Designing a nanobody against a DUF1064 domain-containing protein

This site poses a problem of mixed chemistry. A helical stretch presents polar amides beside an exposed tryptophan and small aliphatic side chains, while a neighbouring loop carries both positive and negative charges. A binder has to cover the nonpolar surface without depriving polar groups of hydrogen-bond partners.

The target is a DUF1064 domain-containing protein from Planctomycetia, possibly a single domain of it: MNATEKRFEQNVLWTLKAAGEVKSWRYEAVKFRLANNTFYTPDFMVNRADGLVEFVDVKGSGGWEQHTRIKIKVCAEQYPEFVFAGYTEARGSRNRGEFNREEF

The starting binder is a nanobody (VHH): QVQLQESGGGLVQAGGSLRLSCAASGSDFSFDPMGWYRQAPGKQREFVAISNPSLTYYAGSVKGRFTISRDNAKNTVYLQMNSLEPEDTAVYYCNVVADFEDYWGQGTQVTVSA

This is the structural model for those sequences.
């Protein structure tokens, strides 16, 4: 788990658990096979308090690789029973630990 | 060694206001979650408010009445409590989460009389 993922876990997941919005989570718990030799491993599997399972990918301020975004979109269409989201850490040292959510 | 010291509790009439403070020492917590919990007699400790760079959250029962704020230069978190009700009577605890550990203050009593 890298430093960006640790800040996400602390500032988003722990905070949401304290607020009663998240029950638990697991790091790199699931690997999705999207096609032959094509896989996507979300950073976190999140058990939400509303009963939904959310898979999360976390990125630093450098943004998303094109093919990573495509894999998440494909995965979200194949598994409509799950939520897929991406979080990007805000740019700049004074914004360290701030994450912006995008649902796919 | 992490230490948390709450202050600002006391007795107040319903409709009144109090401001709680929690001074942290032993580390810089500017980028970490800091928050407030409370425990009424015979009840479980419950979430009140939490703040970090990403999120600010309030318990539904206090939203619109309480405001959490931070002064990172002083390593201090505040809870401004307005429109207090007798049901807000509890011991209020400061909390910080750092390196996957919870740190707790000793608590400060808030008593709201009818």
């Amino acid at each position: 788990m890298n430093a960006t993922e640790k800040r996400f876990e602390q500032n988003v997941l722990w905070t949401l658990k304290a607020a009663g919005e998240v029950k638990s989570w697991r790091y790199e718990a699931v690997k999705f096979r999207l096609a032959n030799n094509t896989f996507y491993t979300p950073d976190f599997m999140v058990n939400r308090a509303d009963g939904l399972v959310e898979f999360v990918d976390v990125k630093g301020s450098g943004g998303w690789e094109q093919h990573t975004r495509i894999k998440i979109k494909v995965c979200a269409e194949q598994y409509p029973e799950f939520v897929f989201a991406g979080y990007t850490e805000a740019r700049g040292s004074r914004n360290r630990g701030e994450f912006n959510r995008e649902e796919f | 060694q992490v230490q948390l010291q709450e202050s600002g509790g006391g007795l107040v009439q319903a409709g009144g206001s109090l401001r709680l403070s929690c001074a942290a020492s032993g580390s810089d917590f500017s980028f970490d979650p800091m928050g407030w919990y409370r425990q009424a007699p015979g009840k479980q400790r419950e979430f009140v408010a939490i703040s970090n760079p990403s999120l600010t959250y309030y318990a539904g029962s206090v939203k619109g009445r309480f405001t959490i704020s931070r002064d990172n230069a002083k390593n201090t978190v505040y809870l401004q409590m307005n429109s207090l009700e007798p049901e807000d009577t509890a011991v209020y605890y400061c909390n910080v989460v750092a390196d996957f550990e919870d740190y707790w203050g000793q608590g400060t009593q808030v008593t709201v009389s009818a």

All structures and binding effects here are model predictions, not experimental findings. Residues are numbered sequentially along each chain, not by an antibody scheme. Every replacement is made in the binder and judged against the reference, the best design so far, which is initially the starting nanobody.

1. What do F100W and D102L do in CDR3? Binder F100 lies against target K6, E9 and W14, while D102 only grazes W14. Result: The predicted effect is negative, and the reference stays. The model cannot place this candidate reliably, so no new contacts can be read. The larger ring or the lost charge could be responsible.

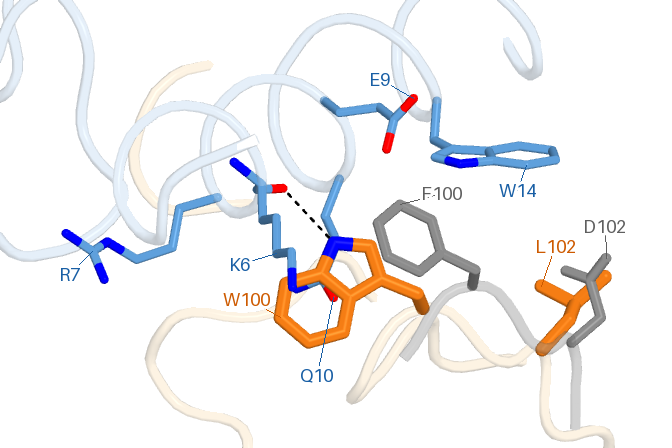
F100W and D102L near target K6, E9, Q10 and W14, with old side chains gray, new ones orange and target residues blue. Each close-up shows one of several predicted models, with close polar atoms joined by dashes; the text goes by what most predictions agree on, which may be fewer bonds.

2. How does CDR1 respond to F31N and D32N? F31 rests on target R96 and hydrogen-bonds to target N11 through its backbone; D32 hydrogen-bonds to target Q10. Result: Predicted binding is essentially unchanged, and the reference is kept. N31 preserves the contacts of F31, but N32 merely brushes target Q10 and N11. Neither the aromatic ring nor the aspartate's bond appears essential, although opposing effects could cancel.

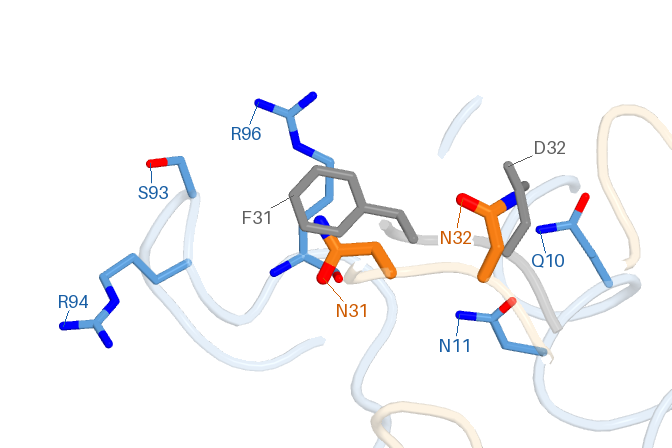
F31N and D32N with target Q10, N11, R94 and R96.

3. What follows from N52H and A98Y? N52, in CDR2, sits against target N11 and hydrogen-bonds to its backbone and to target T15. A98, in CDR3, hardly reaches target Q10. Result: The modelled interface deteriorates sharply, and the pair is dropped. No dependable pose emerges. Both replacements add rings, so crowding is plausible, particularly where position 52 meets the helix.

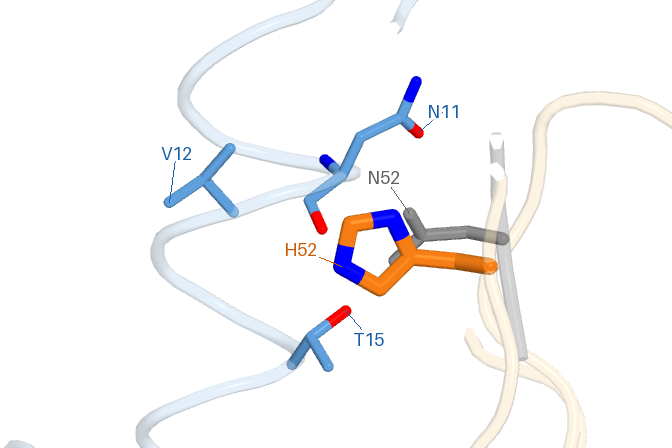
N52H beside target N11, V12 and T15.

4. What happens with V97I and F100N? In CDR3, V97 touches target W14, and F100 covers target K6, E9 and W14. Result: The predicted effect is positive, and this candidate becomes the reference. I97 now leans on target Q10, and N100 hydrogen-bonds to target W14. A large ring at position 100 seems unnecessary, though the gain cannot be divided between the replacements.

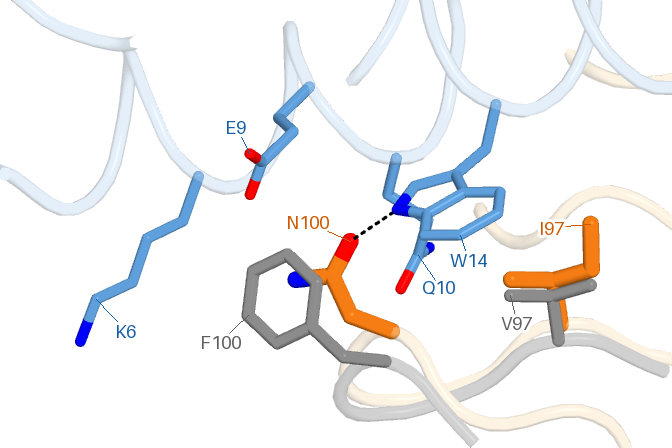
F100N and V97I with target K6, E9, Q10 and W14.

5. How do D32F and D99G affect the interface? Both aspartates hydrogen-bond to target Q10, D32 from CDR1 and D99 through its backbone in CDR3. Result: Predicted binding is reduced, so neither is kept. G99 retains the backbone bond, but F32 makes only glancing contact with target Q10 and N11, and binder N100 loses its bond to target W14. Phenylalanine may suit this polar spot poorly, or glycine may loosen CDR3.

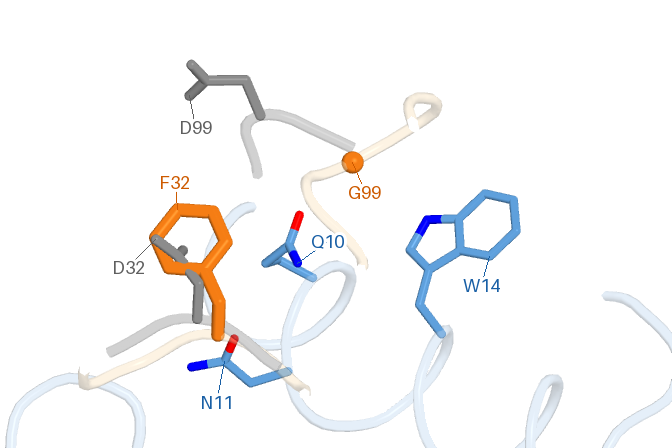
D32F and D99G near target Q10, N11 and W14.

6. What comes of P53D and D99M? P53, in CDR2, skims target N11, R96, G97 and E98, while D99 supplies its backbone bond to target Q10. Result: The pair is predicted to be very harmful and is discarded. The model finds no convincing arrangement for the complex. Losing proline could relax CDR2, and an aspartate might repel target E98, but D99M may matter as much.

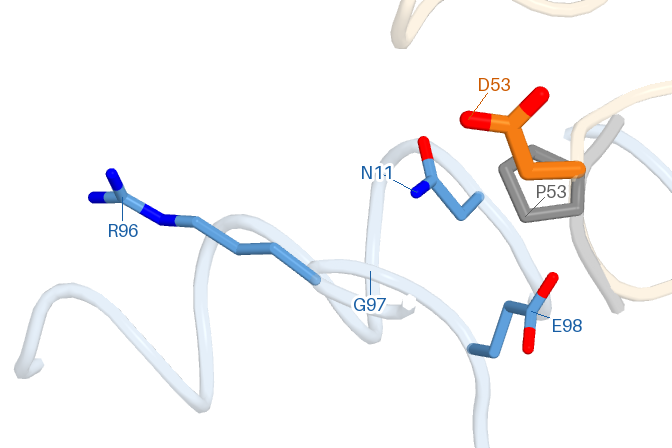
P53D with target N11, R96, G97 and E98.

7. What do F31V, P53H, S54K and A98L do together? F31 contacts target N11 and R96, and S54 hydrogen-bonds to the backbone of target G97 and F99. P53 lightly touches the target loop, as A98 does target Q10. Result: The modelled interface deteriorates, and the reference stands. H53 hydrogen-bonds to target E98 and K54 lies against it, while V31 and L98 make only faint contact. The new interactions with E98 may not repay the backbone bonds lost at positions 31 and 54.

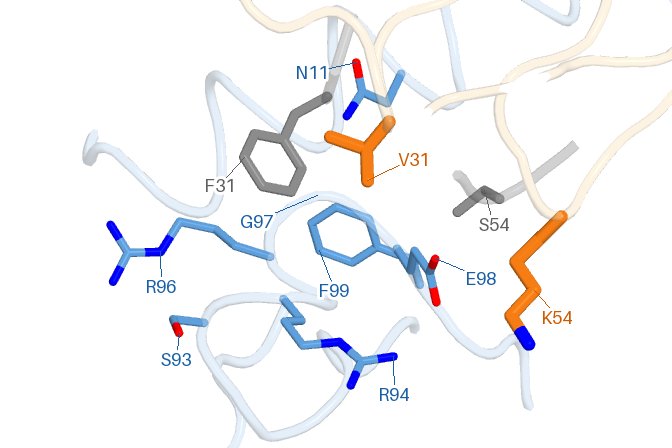
F31V and S54K near target N11, R96, G97, E98 and F99.

8. How does the design fare with F31W and A98G? F31 lies on target R96 with its backbone bonded to target N11, and A98 is at the fringe of target Q10. Result: The predicted effect is strongly negative, and both are set aside. The binder has no reliable placement. Tryptophan may be too large beside the target loop, or glycine may make CDR3 too flexible.

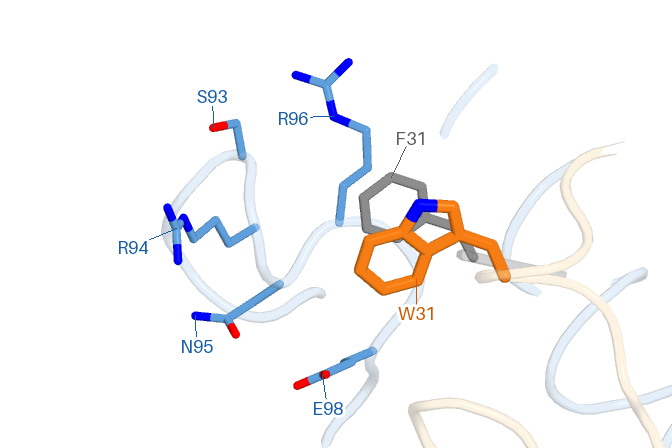
F31W beside target S93, R94, R96 and E98.

9. What is the effect of L55G and D102Q? L55, in CDR2, rests on target T15 and L16, whereas D102 has no persistent target contact. Result: Predicted binding is improved, making this the new reference. G55 has no steady partner and Q102 just grazes target W14, so direct contacts explain little. Elsewhere, binder I97 gains a backbone hydrogen bond to target Q10, and binder Y57 shifts from target L16 and A19 toward T15. The binder may be settling differently on the helix.

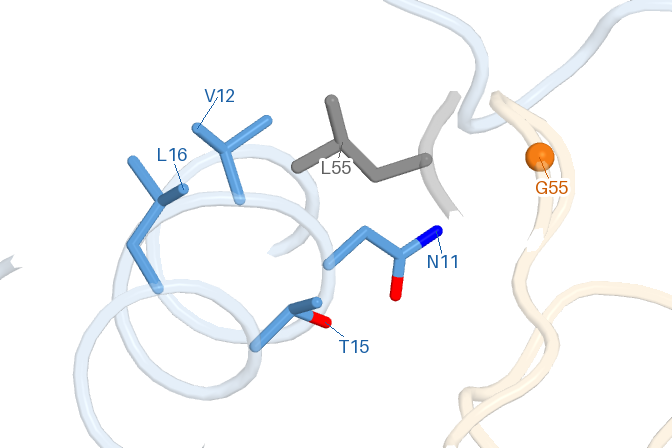
L55G with target N11, V12, T15 and L16.

10. Where do N52L and D99H lead? N52 hydrogen-bonds to target T15 and the backbone of target N11, and the backbone of D99 bonds to target Q10. Result: Predicted binding is greatly reduced, and the reference is retained. No trustworthy pose is found. Leucine's side chain cannot hydrogen-bond, which suggests a cost at position 52, although D99H could also contribute.

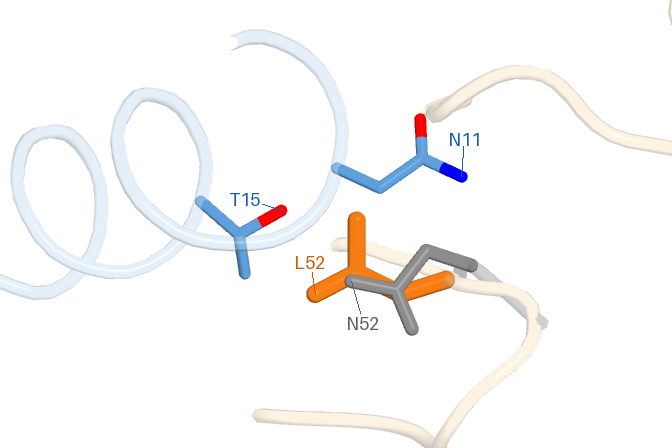
N52L overlaid on the reference pose, with target N11 and T15.

11. What do G55K and N100L bring? G55 makes no lasting contact. N100 now lies against target E9 and Q10 and hydrogen-bonds with Q10, including its backbone. Result: The pair is predicted to be helpful and is carried forward. L100 keeps that packing and the bond from its own backbone to Q10, while K55 finds no steady partner. Binder S54 trades its bond to target F99 for bonds to E98, and binder N52 loses its bond to target T15. These mixed changes offer no clear explanation.

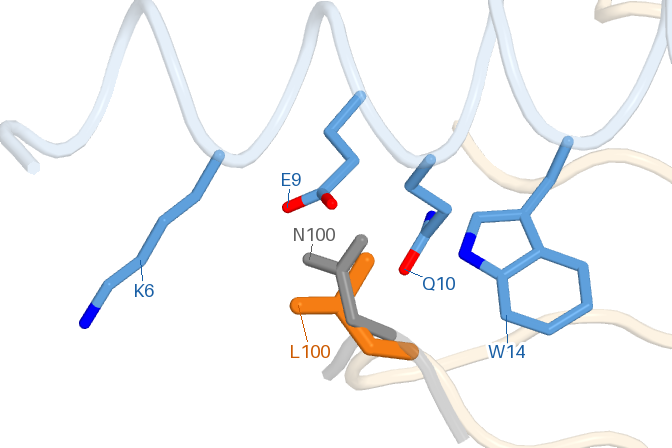
N100L near target K6, E9, Q10 and W14.

12. What happens when D32N, I97K, A98D and L100N are combined? D32 hydrogen-bonds to target Q10, which A98 only brushes. I97 touches target Q10 and W14, and L100 contacts target E9 and Q10. Result: The modelled interface improves, and all four enter the reference. N32 and D98 make only light contact, and N100 has no steady partner. However, K97 lies on target W14, and binder P33, I50 and Q102 now press against it too. Better enclosure of this ring is a likely reason, and lysine's long chain and positive charge can both suit an aromatic face. No single replacement can be credited.

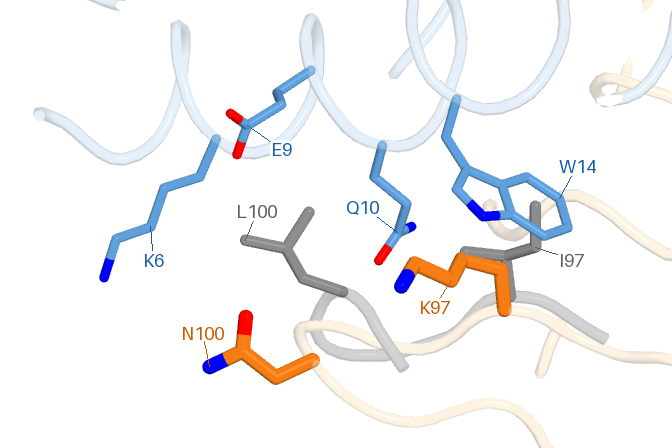
I97K and L100N with target K6, E9, Q10 and W14.

13. What do F31Y and K97Y change? F31 lies against target R94 and R96 and bonds to target N11 through its backbone; K97 rests on target W14. Result: The predicted effect is negative, so the reference holds. Y31 keeps the N11 bond and R96 contact but loses R94. Y97 touches target Q10 and W14, while binder I50 loses W14. A rigid ring at position 97 may disturb the packing around the tryptophan, though F31Y could share the cost.

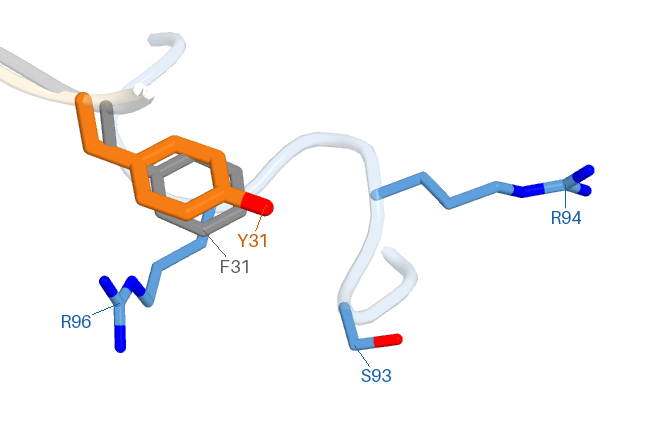
F31Y beside target S93, R94 and R96.

14. How does CDR2 take N52S and Y57V? N52 touches target N11 and T15 and hydrogen-bonds to the N11 backbone. Y57 spans target T15, L16, A19 and E21. Result: Predicted binding is improved, and the candidate takes over as the reference. S52 preserves the bond, V57 still covers target T15 and A19, and binder P53 and S54 now reach target N11. Smaller side chains probably let CDR2 sit closer to the helix.

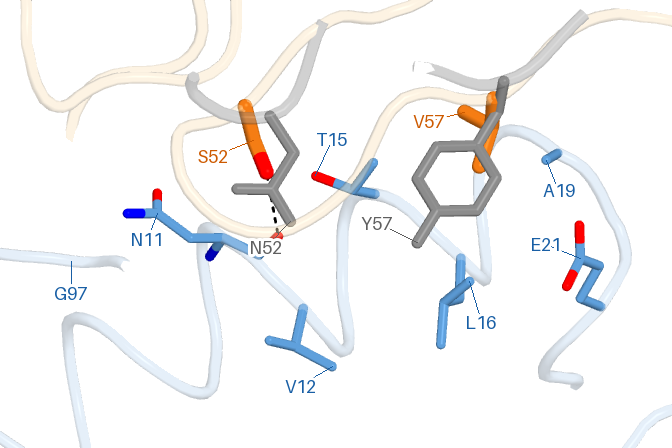
Y57V and N52S with target N11, T15, L16, A19 and E21.

15. What follows from N32S and K55R? N32 lightly touches target Q10 and N11, and K55 by now lies along target V12 and L16. Result: These replacements are predicted to be harmful and are not adopted. S32 remains peripheral, while R55 only skims target N11, V12, T15, Y87 and F99. Arginine's broad tip may fit this patch less well. Since G55 is tolerated earlier, lost packing alone is an incomplete explanation, and N32S may contribute.

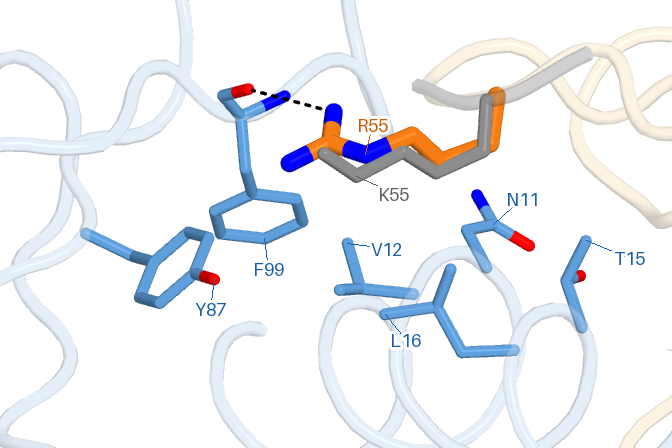
K55R near target V12, T15, L16, Y87 and F99.

16. What do F31H, N95Y, D99S and Q102F do as a set? F31 rests on target R96, and the backbones of F31 and D99 bond to target N11 and Q10 respectively. In CDR3, N95 grazes target W14 and Q102 lies against it. Result: The modelled interface deteriorates markedly, leaving the reference in place. Both backbone bonds survive, H31 touches target R94 and bonds to the R96 backbone, Y95 brushes target A18, and F102 touches W14. Yet binder P33 and I50 lose W14, and binder S54 loses target N11. The added rings may pry the binder away from the tryptophan.

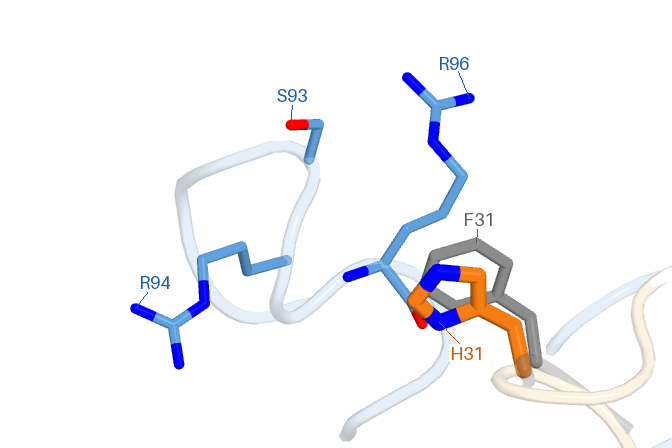
F31H with target S93, R94 and R96.

The best design overall is candidate 14, which has a confidently modelled interface and far better predicted binding than the start. It carries D32N, N52S, L55K, Y57V, V97K, A98D, F100N and D102Q.

Its sequence is: QVQLQESGGGLVQAGGSLRLSCAASGSDFSFNPMGWYRQAPGKQREFVAISSPSKTVYAGSVKGRFTISRDNAKNTVYLQMNSLEPEDTAVYYCNVKDDNEQYWGQGTQVTVSA

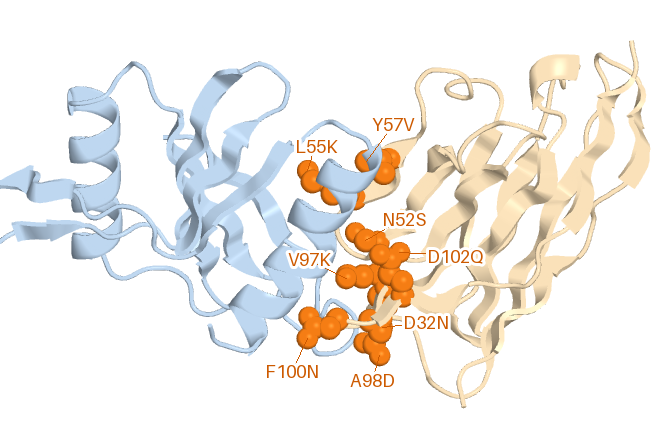
The whole final complex, with the target pale blue, the binder pale orange and side chains that differ from the start as orange spheres.

What does this target want from a binder? The predictions favor a close fit along its helix. Target W14 is surrounded by binder P33, I50, K97 and Q102, which offer aliphatic surface without aromatic bulk. Target Q10 and N11 take hydrogen bonds from the backbones of binder D99 and F31. Position 52 suits a small polar side chain that can bond to the N11 backbone. Binder P53 rests on target N11, G97 and E98, and the small S54 bonds to the backbone of target G97 and F99. The nonpolar patch of target V12, T15, L16, A18 and A19 is covered by the chain of binder K55, the compact V57, I50 and framework F47. Position 100 needs no large ring.

The predictions disfavor histidine or leucine at binder position 52, arginine at 55, and new aromatic rings at 31, 32, 95, 97, 98, 100 and 102. Every candidate that replaces P53 or D99 also fares worse, even when the backbone bond from position 99 survives. Because replacements always come in groups, these are inferred preferences, and none is established for a position on its own.